User: What surface does this minibinder cover on its target, a polymerase beta nucleotidyltransferase domain-containing protein from Cyanobacteriota?

Target: MLTQTTIQQISDRIVDSFHPEKIILFGSYARGEAHHHSDLDLLVIVNTLPPRGQRSAPILKMLAETYTEPIDIVVRSAQTLKDWEQVPGSFAHQVLTEGIVLYDRQKQPA

Starting binder: PRPGESDRERYRSKAYERGRMIGLAVIAALKEYGKAPPLDDDDRDMVMLFLTQNPDKLREYLRLIGLA

Advisor: It covers a hydrophobic patch around the target's W84, V87 and F91, the arginines R52, R55 and R76, and the acidic D39 and D72. All structures and binding outcomes here are computed by a model, not measured. Each candidate is compared with the template, the best design so far.

User: What does D43M/M46E do in the binder's second helix?

Advisor: D43 starts in a salt bridge with the target's R76, while M46 has no steady partner. By the model, this candidate is far more likely to bind, and it becomes the template. E46 takes over the bridge, and M43 lies against the target's R76, T80 and W84. Together they probably add nonpolar contact while preserving the charge pair.

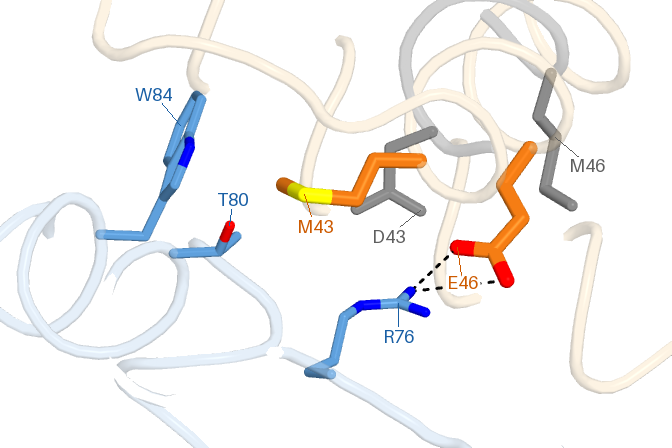
D43M/M46E beside the target's R76, T80 and W84, with old side chains gray, new ones orange and target residues blue. Dashes in these pictures mark polar contacts in a single prediction; the discussion ignores those that don't recur across predictions.

User: And D41P/M43D?

Advisor: The binder's D41 pairs with the target's R52 and R55, and M43 has the contacts just described. Binding becomes far less likely, and the model cannot place the binder reliably. Losing charge pairs and nonpolar contact together may be responsible.

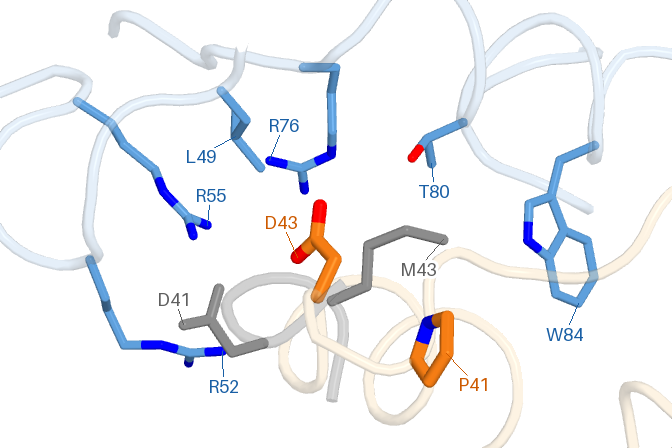
D41P/M43D with the target's R52, R55, R76 and W84.

User: What about P37W, in the loop between the helices?

Advisor: P37 rests against the target's D83, W84 and V87. The model finds this candidate far less likely to bind and gives no dependable arrangement. Tryptophan may be too bulky here, and the loop loses proline's stiffness.

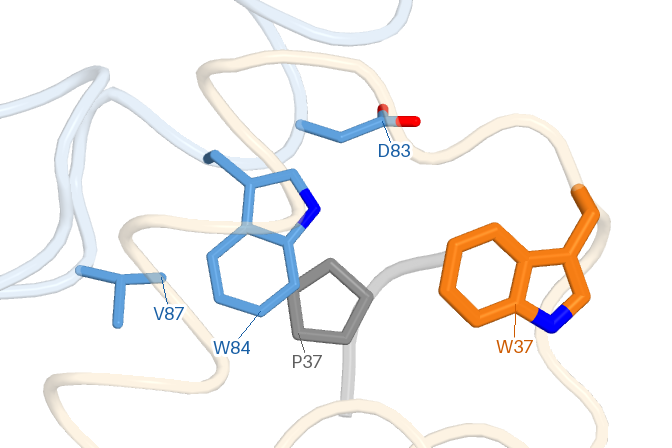
P37W laid onto the template's pose, near the target's D83, W84 and V87.

User: How does I22H/A25M fare in the first helix?

Advisor: I22 touches the target's F91, and A25 its S90. Predicted binding is far less likely. H22 meets the target's W84, S90 and F91, hydrogen bonding to the F91 backbone, while M25 reaches its W84, G89 and S90. These added contacts don't explain the drop, though crowding or burial of a polar histidine might.

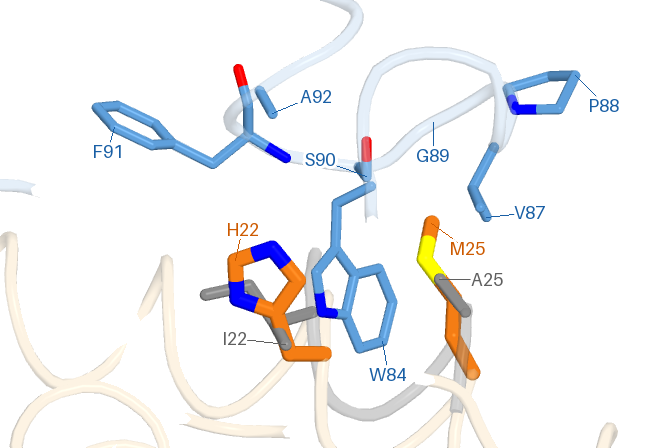
I22H/A25M with the target's W84, G89, S90 and F91.

User: What does D41P do alone?

Advisor: It removes the aspartate that bridges to the target's R52 and R55, and the candidate is less likely to bind, by the model. Proline touches the target's L49 instead, apparently a poor exchange for those charge pairs.

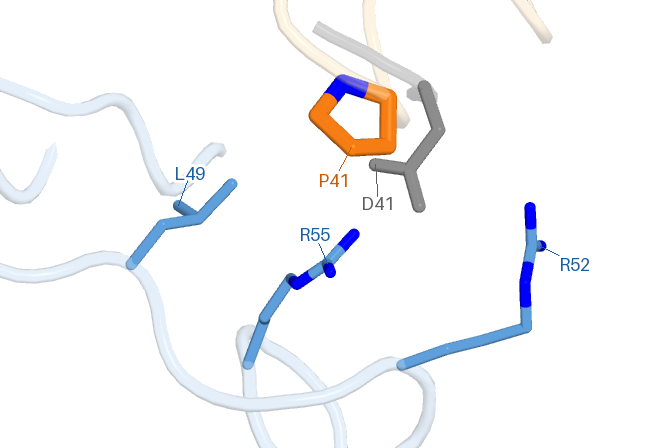
D41P beside the target's L49, R52 and R55.

User: And R18S?

Advisor: R18, in the first helix, pairs with the target's D72 and lies along its V74 and F91, near the like charge of its R76. The model rates binding far less likely. Serine only grazes that arginine, and the binder's I22 loses the target's F91. Serine is probably too short to cover this surface.

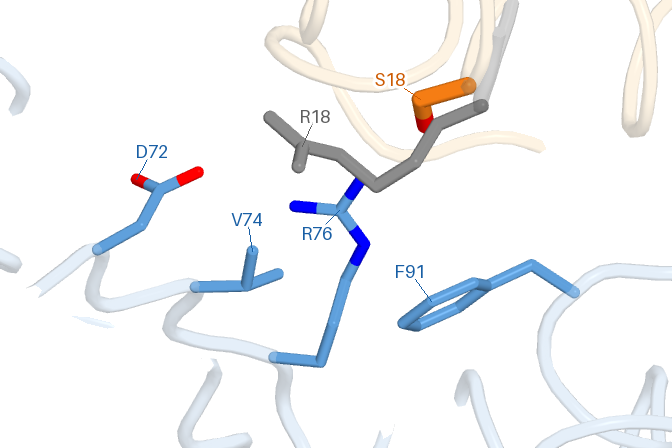
R18S with the target's D72, V74, R76 and F91.

User: What happens with R18Y/D42E?

Advisor: Besides R18, this replaces a second-helix aspartate paired with the target's R55. The candidate is computed to be far less likely to bind. Y18 keeps the target's V74 and F91 and hydrogen bonds to its D72, while E42 bridges its R55 and R76. The binder's I22 again loses its contact, which may matter, but neither substitution is isolated.

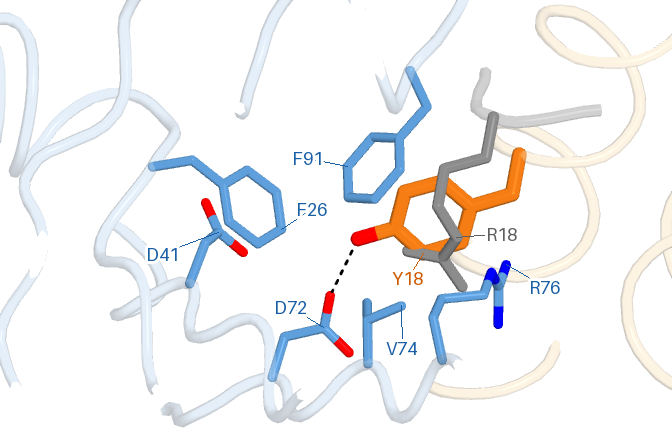
R18Y near the target's D72, V74, R76 and F91.

User: How about D41H/D45Y?

Advisor: Both second-helix aspartates pair with the target's R52, and the binder's D41 also with its R55. Binding is far less likely in the model. H41 still touches that R52, but Y45 finds no lasting partner. The likely cost is lost negative charge opposite the arginines.

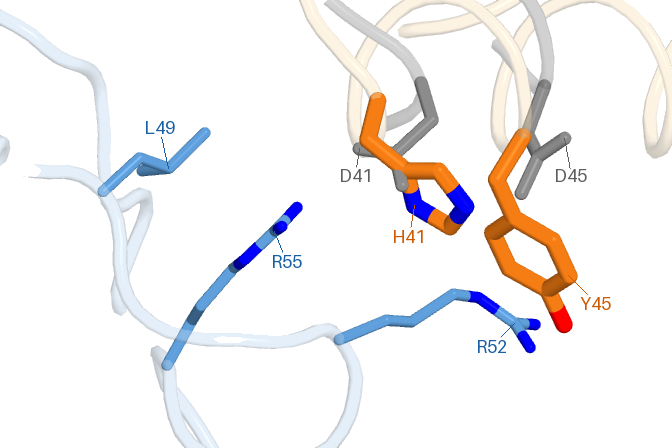
D41H/D45Y with the target's L49, R52 and R55.

User: And D45P?

Advisor: This gives up D45's bridge to the target's R52, and the model makes binding far less likely. Proline has no steady contact. The binder's D40 trades the target's L49 for a hydrogen bond to its T80, and M43 loses the target's R76. Beyond removing a charge, proline may distort the helix.

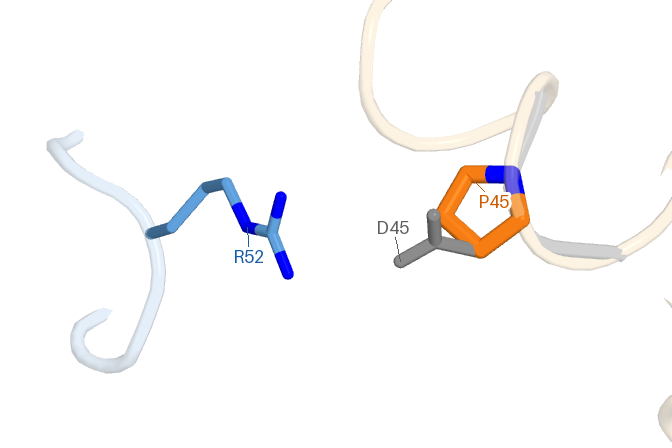
D45P beside the target's R52.

User: What comes of R2L/D40W?

Advisor: Both sit in binder loops, R2 without a regular partner and D40 against the target's L49. This candidate is far less likely to bind, by the model, and its placement is uncertain. Bulk at position 40 is a plausible cause, though R2L could contribute.

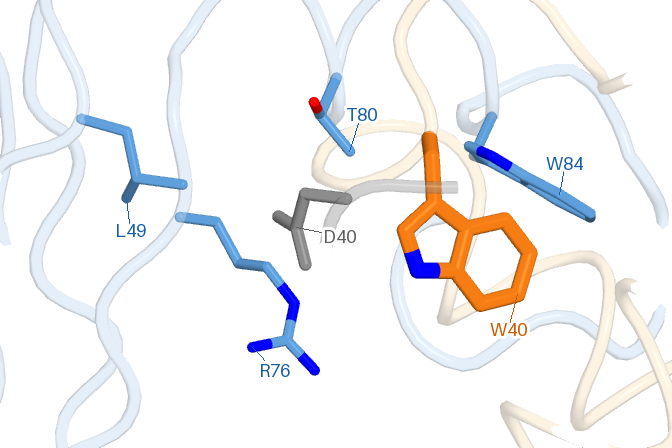
D40W laid onto the template's pose, with the target's L49, R76, T80 and W84.

User: And K14F/R18L?

Advisor: K14, in the first helix, bridges to the target's D39 and D41 and touches its D72, the partner of R18. The prediction is that binding is far less likely, with no trustworthy geometry. Two hydrophobic side chains presumably suit this acidic patch poorly.

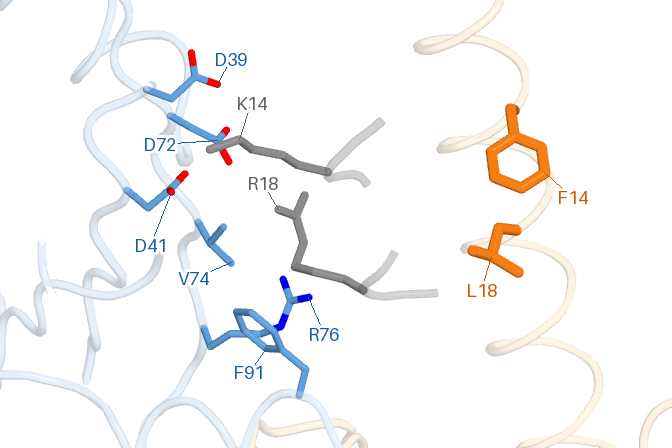
K14F/R18L laid onto the template's pose, near the target's D39, D41, D72 and F91.

User: What about M43D/T52I?

Advisor: M43 contacts the target's R76, T80 and W84, while T52, further along the helix, has no stable contact. By the model, the pair leaves the design far less likely to bind. D43 bridges to the target's R76, I52 remains unengaged, and the binder's D42 no longer nestles against the target's R55. Losing methionine's nonpolar contact seems the likelier cause.

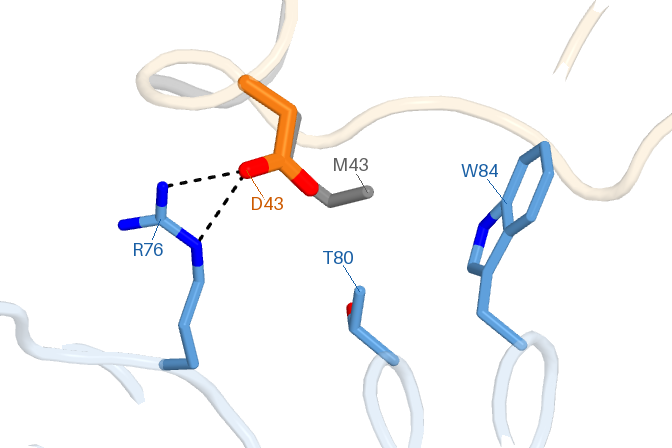
M43D with the target's R76, T80 and W84.

User: How does A29Q do?

Advisor: A29, in the first helix, has no steady target contact in the template. The candidate is more likely to bind, by the model, and becomes the template. Glutamine reaches the target's V87, and the binder's P1 now touches the target's P70. The longer side chain probably spans a gap that alanine leaves.

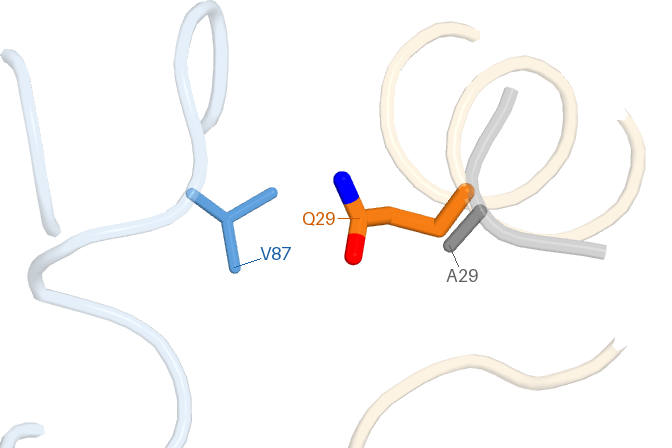
A29Q beside the target's V87.

User: And P38V?

Advisor: This loop proline touches the target's D83, and its backbone hydrogen bonds to the target's W84. Modelled binding is about as likely as before, so the template stays. Valine keeps the hydrogen bond, although the D83 contact and the binder's P1 contact go. The backbone may matter more than the side chain here.

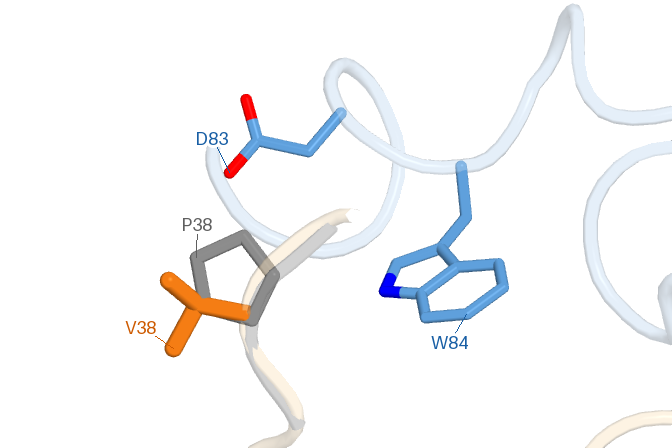
P38V with the target's D83 and W84.

User: What does A25R/P37N give?

Advisor: A25 sits against the target's S90, and P37 against its D83, W84 and V87. The model judges binding far less likely and settles on no convincing pose. Arginine may crowd a tight spot, or asparagine may loosen the loop.

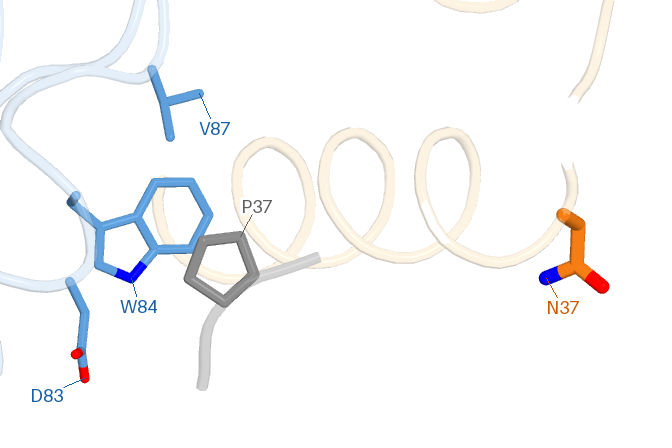
P37N laid onto the template's pose, near the target's D83, W84 and V87.

User: And S13R/V26A?

Advisor: In the first helix, S13 has no consistent partner and V26 touches the target's W84. This candidate is more likely to bind, by the model, and both substitutions are kept. R13 only brushes the target's D39, and A26 its W84. The binder's I22 now meets that tryptophan, and its R10 replaces R18 in pairing with the target's D72, while its D41 loses a backbone hydrogen bond to the target's R52. The benefit may come from the helix resettling, and neither substitution can be credited alone.

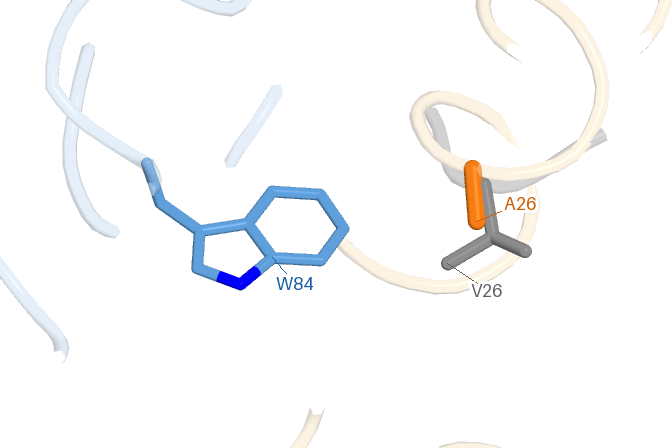
V26A beside the target's W84.

User: Which design is best overall?

Advisor: The one carrying S13R/V26A/A29Q/D43M/M46E, which by the model is far more likely to bind than the start.

Its sequence: PRPGESDRERYRRKAYERGRMIGLAAIAQLKEYGKAPPLDDDMRDEVMLFLTQNPDKLREYLRLIGLA

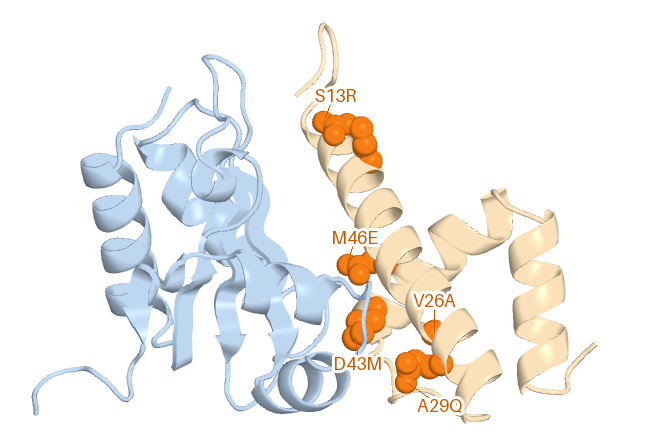
The whole final complex, with the target pale blue, the binder pale orange and side chains that differ from the start as orange spheres.

User: What does this target want from a binder?

Advisor: The predictions favor a nonpolar center flanked by complementary charges. On one side, the binder's basic R10 and K14 face the target's D39, D41 and D72. On the other, acidic side chains at binder positions 41, 42, 45 and 46 meet the target's R52, R55 and R76.

Between them, the binder's M21, I22, P37, L39 and M43 cover the patch around the target's W84 and F91. The favored design also has a long arginine at 18 across the target's V74 and F91, small residues at 25 and 26, and a glutamine at 29 reaching the target's V87. Binder position 38 hydrogen bonds through its backbone and accepts proline or valine.

The predictions disfavor serine at 18, tryptophan at 37 and proline at 41 or 45. Less certainly, since these substitutions come in pairs, they also argue against bulk at 25 or 40, histidine at 22, aspartate at 43, and hydrophobic residues in place of the charges at 14 and 18.